# Substitutions in an antibody against a Methanosarcinaceae metal-binding protein

The target is a metal-binding protein from Methanosarcinaceae, possibly just one domain of it.

Target sequence: MHKDELIQLHTLMAQIKRYLEDQGVEHDFEDYNSLSISPVHIHRSKAEHKHAIFILGNHLASIISEDEISSVSRTSIRMQEFAERSGNGVSHSN

The binder is an antibody Fv, made of heavy and light variable domains.

Starting design: VH: EVQLLESGGGLVQPGGSLRLSCAASGFTISDFRLSWVRQAPGKGLELVSDISSPKYGGATYYSDSVKDRFTISRDDSKNTLYLQMNSLRAEDTAVYYCTVRLLLRGMYWGQGTLVTVSS VL: DIQLTQSPSSLSASVGDRVTITCRASQSLSPKSAKRLHWYQQKPGKAPKLLIYRASNLKSGVPSRFSGSGSGTDFTLTISSLQPEDFATYYCQHNEGGILTFGGGTKVEIK

Folding the sequences together gives this model.
């Protein structure tokens, strides 16, 4: 995936996060916020944007699972596994 | 089918103890904040206690009316929420509901179990 | 902590009547905080059931005669044409920062 496409995806996910917060969701995004990266940081690396995307994705899937008492928790687990693997080449704090 | 099933209610004398259980089926409780809400006969709804998921540290809360007498716990391996009630008083007489807190859609409720505290 | 005051505490109505129930918050809720207000219906001997979530969203399967609205301090639940199955007690509920608050309830009785 090209860096521009990753930044577009990062933008979409940040917009979904904002939408959910505007709908009253109280959710802890600290491990995303602590990365100190947003879609406007176009000079940050492709790997850093990719890691941020998977961290956001895990949070968004977790929000869905915490609002739906059905089996969506498997998606959240898989997103967390991807975030851990992509983070091995990038320094971060959780 | 998603279900919360409370059990362990009954008649008990003042100063006695009961342990309530809430067995969940059709979903896994591990991701959810869980609560006990009670309703005295002919009265409104009152939060008794809640417990966060292990992901958020398993933190507990107790209303002042039950603090130091009641203990909430969860066993996620058994998919079950508990309420240990000690030093029971007449004012603890109520239907006790197990609930799941949802982020966007309020709360999902069990069917309730009646606790009657009288001599 | 936010307190919720429901009015009226009870009302009598006939089938076909329009019913309005009010929930007042003890302090003005921000637009985000207003989204944390929900409405429940409870019939005698039954657990409460979700009716309206986030102030105005109808739960799937709930009839369109039910609606919710409001902002700031004042929130309403409206039943446009009361049906026999709607005779119940209604509760508003707010959840903010882990603090769970219920209104005192409004009992809707047959006239």
């Amino acid at each position: 995936m090209h860096k521009d496409e990753l930044i577009q995806l990062h933008t979409l996910m940040a917009q979904i996060k904002r939408y959910l917060e505007d709908q009253g969701v109280e959710h802890d995004f600290e491990d995303y916020n602590s990365l100190s990266i947003s879609p406007v940081h176009i000079h940050r690396s492709k790997a850093e944007h990719k890691h941020a995307i998977f961290i956001l994705g895990n949070h968004l899937a977790s929000i869905i699972s915490e609002d739906e008492i059905s089996s969506v928790s498997r998606t959240s687990i898989r997103m967390q596994e991807f975030a851990e693997r992509s983070g091995n080449g990038v320094s971060h704090s959780n | 089918e998603v279900q919360l099933l409370e059990s362990g209610g009954g008649l008990v004398q003042p100063g006695g103890s009961l342990r309530l259980s809430c067995a969940a089926s059709g979903f896994t409780i591990s991701d959810f904040r869980l609560s006990w809400v009670r309703q005295a006969p002919g009265k409104g709804l009152e939060l008794v206690s809640d417990i966060s998921s292990p992901k958020y540290g398993g933190a507990t809360y107790y209303s002042d009316s039950v603090k130091d007498r009641f203990t909430i716990s969860r066993d996620d391996s058994k998919n079950t929420l508990y309420l240990q009630m000690n030093s029971l008083r007449a004012e603890d007489t109520a239907v006790y509901y197990c609930t799941v807190r949802l982020l966007l859609r309020g709360m999902y409720w069990g069917q309730g179990t009646l606790v009657t505290v009288s001599s | 902590d936010i307190q919720l005051t429901q009015s009226p505490s009870s009302l009598s109505a006939s089938v076909g009547d329009r019913v309005t129930i009010t929930c007042r918050a003890s302090q003005s809720l921000s637009p985000k905080s207003a989204k944390r207000l929900h409405w429940y219906q409870q019939k005698p001997g039954k657990a409460p059931k979700l009716l309206i979530y986030r102030a105005s969203n109808l739960k799937s399967g709930v009839p369109s005669r039910f609606s919710g609205s409001g902002s700031g301090t004042d929130f309403t639940l409206t039943i446009s044409s009361l049906q026999p199955e709607d005779f119940a007690t209604y509760y508003c509920q707010h959840n903010e920062g882990g603090i769970l608050t219920f209104g005192g309830g409004t009992k809707v009785e047959i006239k």

The site covers two stretches of helix and loop, roughly R18 to E26 and S62 to S71. It is rich in acidic residues, including E21, D22, E26, E66 and D67, and has hydrophobic ones such as V25, I63 and I69 among them.

Antibody residues carry H: or L: for heavy or light chain and are numbered sequentially along each chain. Target residues have no prefix. Each mutant is made from, and compared with, the working design, meaning the best so far. All structures and binding changes here are computed predictions, not experimental observations.

## H:Y56I and L:R54K

H:Y56, in CDR-H2, hydrogen-bonds to the target's H27 and E66, while L:R54, in CDR-L2, hydrogen-bonds to Q23. With both replaced, the modelled interaction gets much weaker, and no reliable pose emerges. Isoleucine's side chain cannot hydrogen-bond and lysine offers fewer donors than arginine, so either could be responsible.

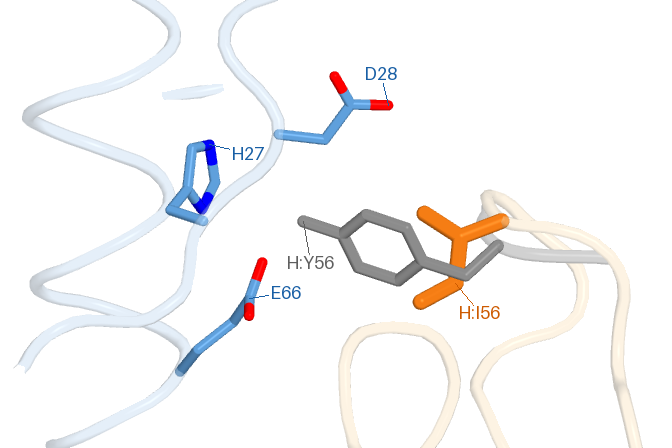
H:Y56I, overlaid on the earlier pose near H27, D28 and E66, with the old side chain gray, the new one orange and target residues blue. Each close-up shows one of several predicted models, with close polar atoms joined by dashes; some don't hold up in repeat predictions, and the text doesn't count them.

## H:L104N and H:R105L

These CDR-H3 neighbours both hydrogen-bond to D67 through their backbones. H:L104 also lies against V25, and H:R105 forms salt bridges with D67 and E68. The modelled interaction weakens, leaving the pose uncertain. Losing a hydrophobic contact, a positive charge or both may explain it.

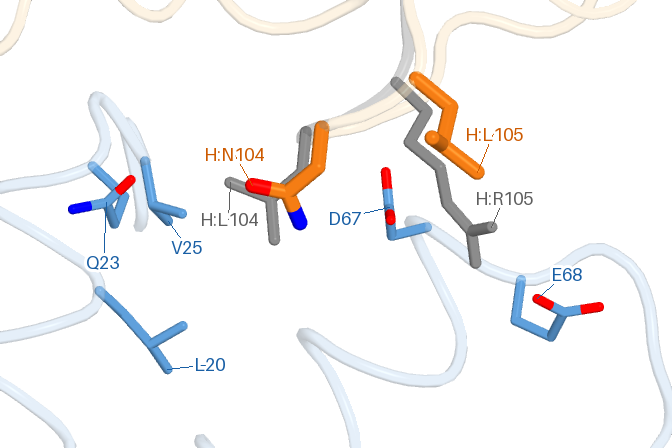
H:L104N and H:R105L, overlaid on the earlier pose near V25, D67 and E68.

## H:Y56K and L:K32R

This mutant replaces the tyrosine contacting H27 and E66, along with a CDR-L1 lysine that rests on E21 and D22 and pairs with D22's charge. The modelled interaction gets stronger, and this becomes the working design.

H:K56 makes a salt bridge with E66, while H:K55 loses its own. L:R32 keeps the lysine's contacts, and L:R36 gains a salt bridge with E26. The acidic surface plausibly suits this arrangement of positive charges, but neither substitution can be credited alone.

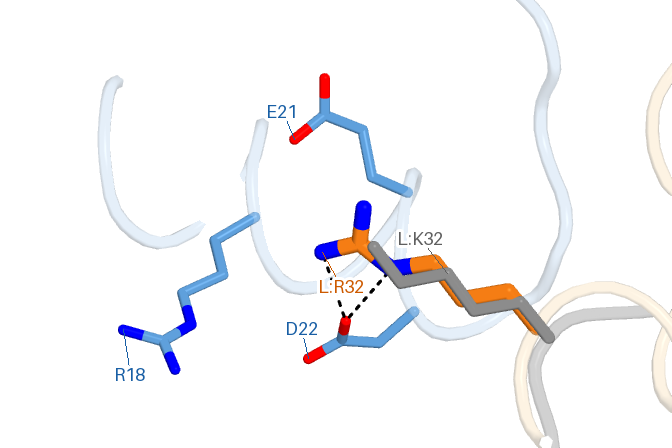
L:K32R beside R18, E21 and D22.

## H:R101K

H:R101, in CDR-H3, only grazes E66. Lysine here gives a weaker modelled interaction. It too hardly reaches E66. Elsewhere, L:R32 gains a hydrogen bond to the E21 backbone and L:R36 loses its salt bridge, which suggests an indirect effect without establishing a cause.

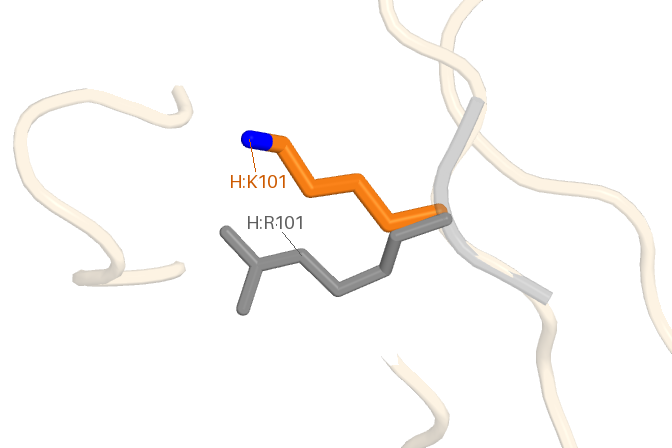
H:R101K, with no target residue close enough to be drawn.

## H:L102N and L:R36T

H:L102, in CDR-H3, sits against D67. L:R36, in CDR-L1, hydrogen-bonds to the G24 backbone and forms the salt bridge with E26. The pair makes the modelled interaction far weaker, with no dependable pose. Threonine probably cannot match arginine's reach, though the asparagine may contribute too.

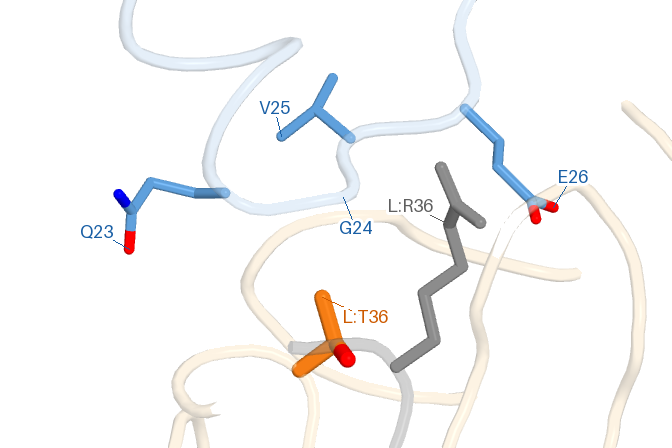
L:R36T near Q23, G24, V25 and E26.

## L:R36H

Here the arginine spanning G24 and E26 is replaced on its own. The modelled interaction again weakens sharply, and the pose is unresolved. Histidine, like threonine, is shorter and largely uncharged, so this position likely needs a long, positive hydrogen-bond donor.

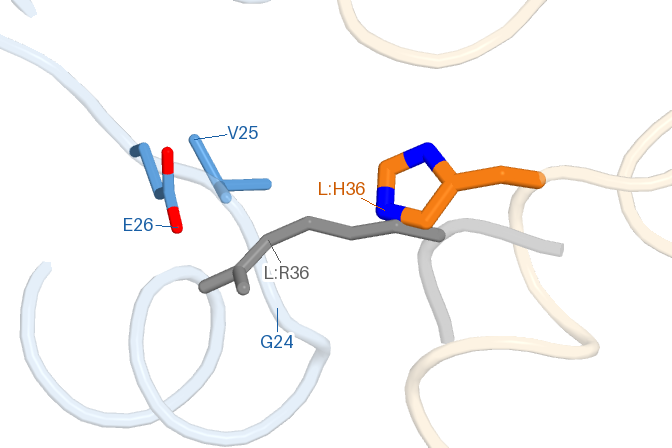
L:R36H near G24, V25 and E26.

## H:R105N and L:E96M

H:R105 holds D67 through a backbone hydrogen bond and a salt bridge. L:E96, in CDR-L3, sits near the like-charged E26. The result is a much weaker modelled interaction without a trustworthy pose. Any relief of repulsion may be outweighed by losing the arginine, although the two effects are not separated.

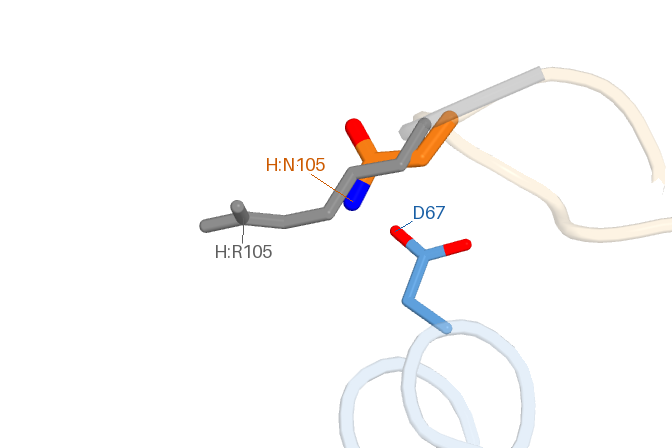
H:R105N beside D67.

## H:L102M

The leucine against D67 becomes methionine, and the modelled interaction gets weaker. H:M102 touches both D67 and I69, but the added contact brings no benefit. Perhaps a flexible, nonpolar chain offers little to this acidic spot.

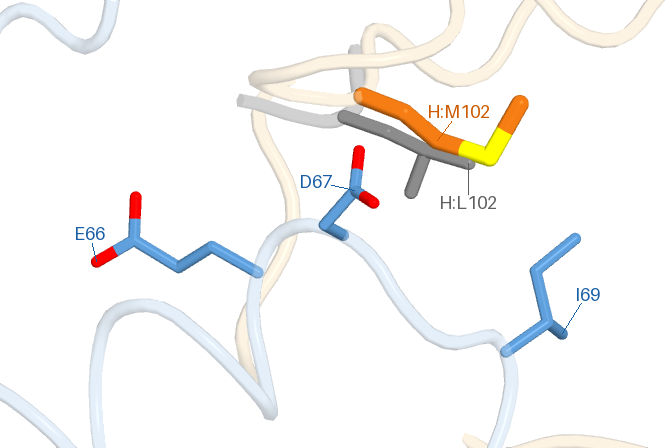
H:L102M near E66, D67 and I69.

## H:R101H

The arginine that skims E66 now becomes histidine. This strengthens the modelled interaction, and the substitution is carried forward. Histidine also has little contact with E66, and L:R36 loses its salt bridge with E26. Since that bridge also disappears with H:R101K, which fares the opposite way, the contacts explain neither result.

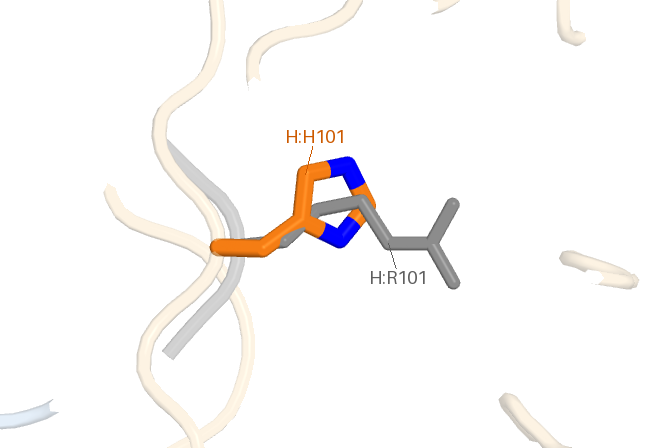
H:R101H, with no target residue near enough to appear.

## H:L102R

In the current working design, H:L102 touches D67 and I69. With arginine, the modelled interaction gets stronger, so it is kept.

H:R102 preserves both contacts and adds a hydrogen bond to the D67 backbone. In CDR-H1, H:D31 now meets S65 and H:F32 meets D67. Arginine probably succeeds by combining a long stem for packing with a positive, hydrogen-bonding tip that methionine and asparagine cannot match.

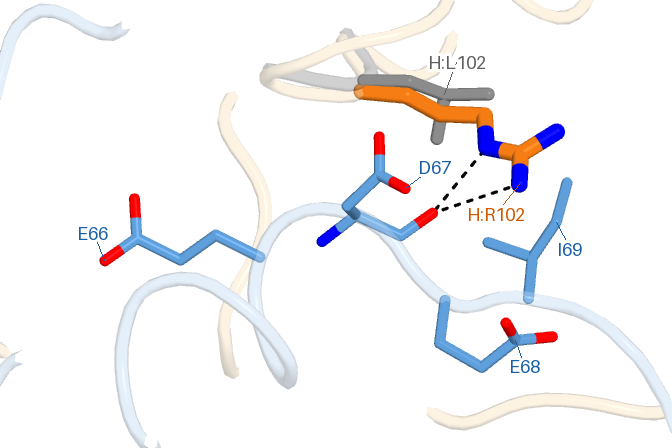
H:L102R near E66, D67, E68 and I69.

## H:F32Y and H:K56F

H:F32 lies across E66, D67 and I69, and H:K56 forms a salt bridge with E66. Together the substitutions leave the modelled interaction much weaker.

H:Y32 gains a hydrogen bond to the E66 backbone but leaves D67, and H:F56 merely brushes D28. H:D31 loses S65 and H:R102 loses its hydrogen bond, though H:R105 gains packing on D67. The missing salt bridge and disturbed neighbours could both matter.

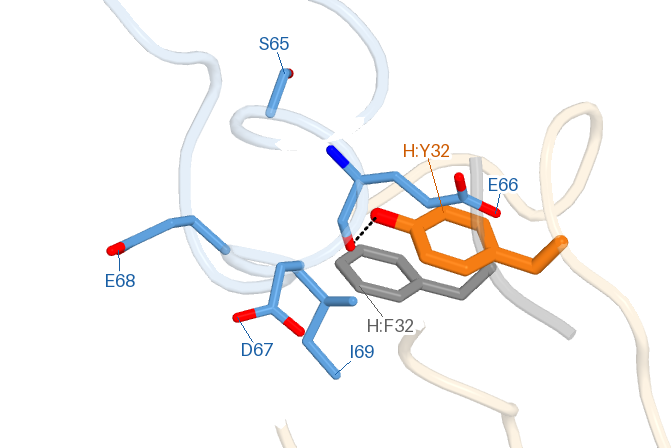
H:F32Y near S65, E66, D67, E68 and I69.

## H:Y108W

H:Y108, at the end of CDR-H3, rests on I69. Tryptophan weakens the modelled interaction greatly, and no convincing pose is found. Its larger ring may not fit around I69, which H:V2, H:F27 and H:F32 also contact.

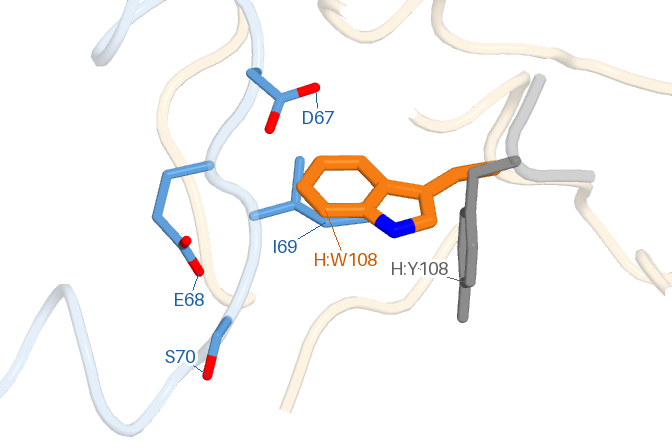
H:Y108W, overlaid on the earlier pose near D67, E68, I69 and S70.

## L:R32G

By now L:R32 packs against and forms salt bridges with both E21 and D22. The modelled interaction becomes far weaker with glycine. L:G32 scarcely reaches E21, D22 or G24. L:R36 regains its salt bridge with E26, but this apparently cannot make up for the lost charge pairing and packing.

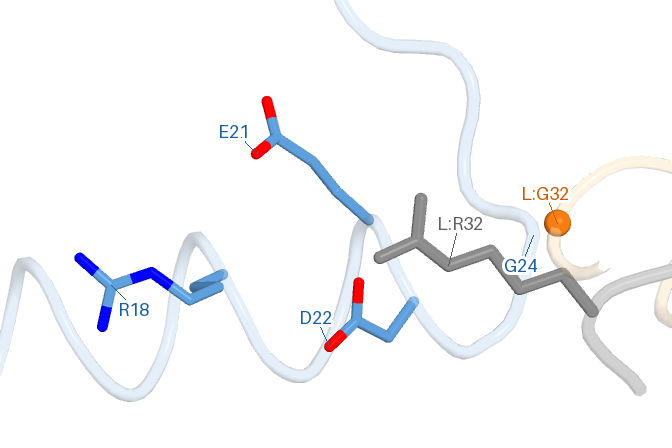
L:R32G near R18, E21, D22 and G24.

## H:F32G and H:K56L

This mutant replaces the ring covering E66, D67 and I69 and the lysine paired with E66. A much weaker modelled interaction follows, with no settled pose. Glycine removes the packing surface and leucine removes the charge, and either loss could be the cause.

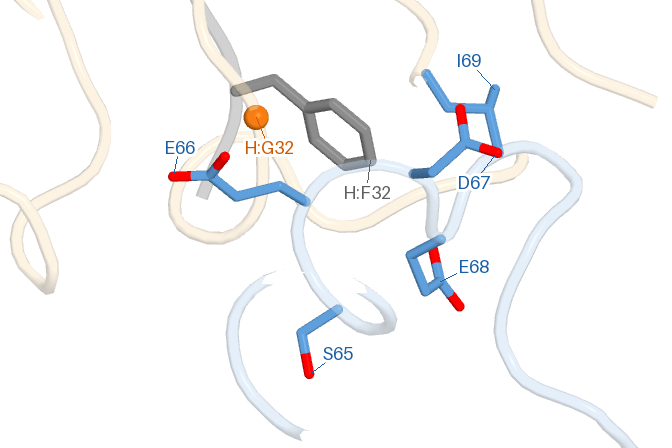
H:F32G near S65, E66, D67, E68 and I69.

## H:T28S

H:T28, in CDR-H1, has no consistent contact with the target. The modelled interaction is essentially unchanged, and the working design stays as it is. Serine makes no lasting contact either, so the missing methyl group probably matters little.

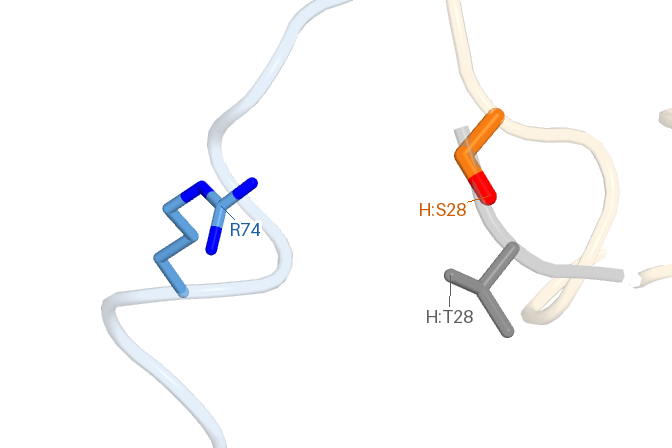
H:T28S with the target's R74.

## The resulting design

The best design carries H:Y56K, H:R101H, H:L102R and L:K32R. Its modelled interaction is much stronger than the starting design's, and its interface is predicted with confidence.

Final design: VH: EVQLLESGGGLVQPGGSLRLSCAASGFTISDFRLSWVRQAPGKGLELVSDISSPKKGGATYYSDSVKDRFTISRDDSKNTLYLQMNSLRAEDTAVYYCTVHRLLRGMYWGQGTLVTVSS VL: DIQLTQSPSSLSASVGDRVTITCRASQSLSPRSAKRLHWYQQKPGKAPKLLIYRASNLKSGVPSRFSGSGSGTDFTLTISSLQPEDFATYYCQHNEGGILTFGGGTKVEIK

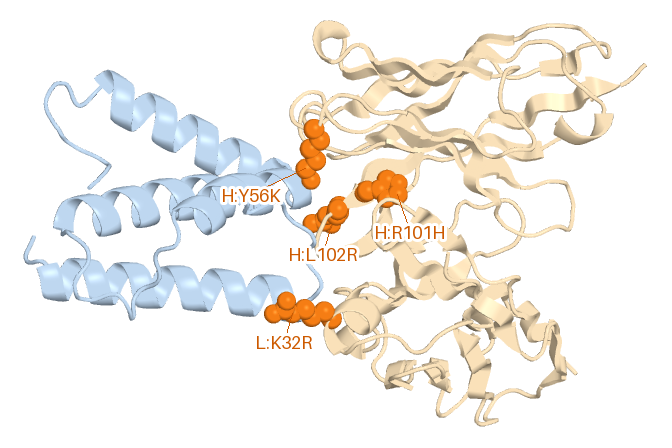
The final complex, with the target pale blue, the binder pale orange and the side chains that differ from the start as orange spheres.

## What this target wants from a binder

The predictions favor long, positive side chains facing the acidic site. Single substitutions support arginine at L:32 against E21 and D22, at L:36 against G24 and E26, and at H:102 against D67. Paired substitutions suggest keeping H:K56 for E66 and H:R105 for D67.

D67 is the hub, making hydrogen bonds with the CDR-H3 backbone from H:103 to H:105. Around it, the preferred design keeps leucines at H:103 and H:104 against I63 and V25, and the rings of H:F27, H:F32 and H:Y108 against I69. At H:101, histidine is favored over arginine or lysine, so positive charge does not help everywhere.

The predictions argue against shortening or neutralizing the contacting arginines and against tryptophan at H:108. Nonpolar residues at H:56 also look unfavorable, though they appear only alongside other substitutions.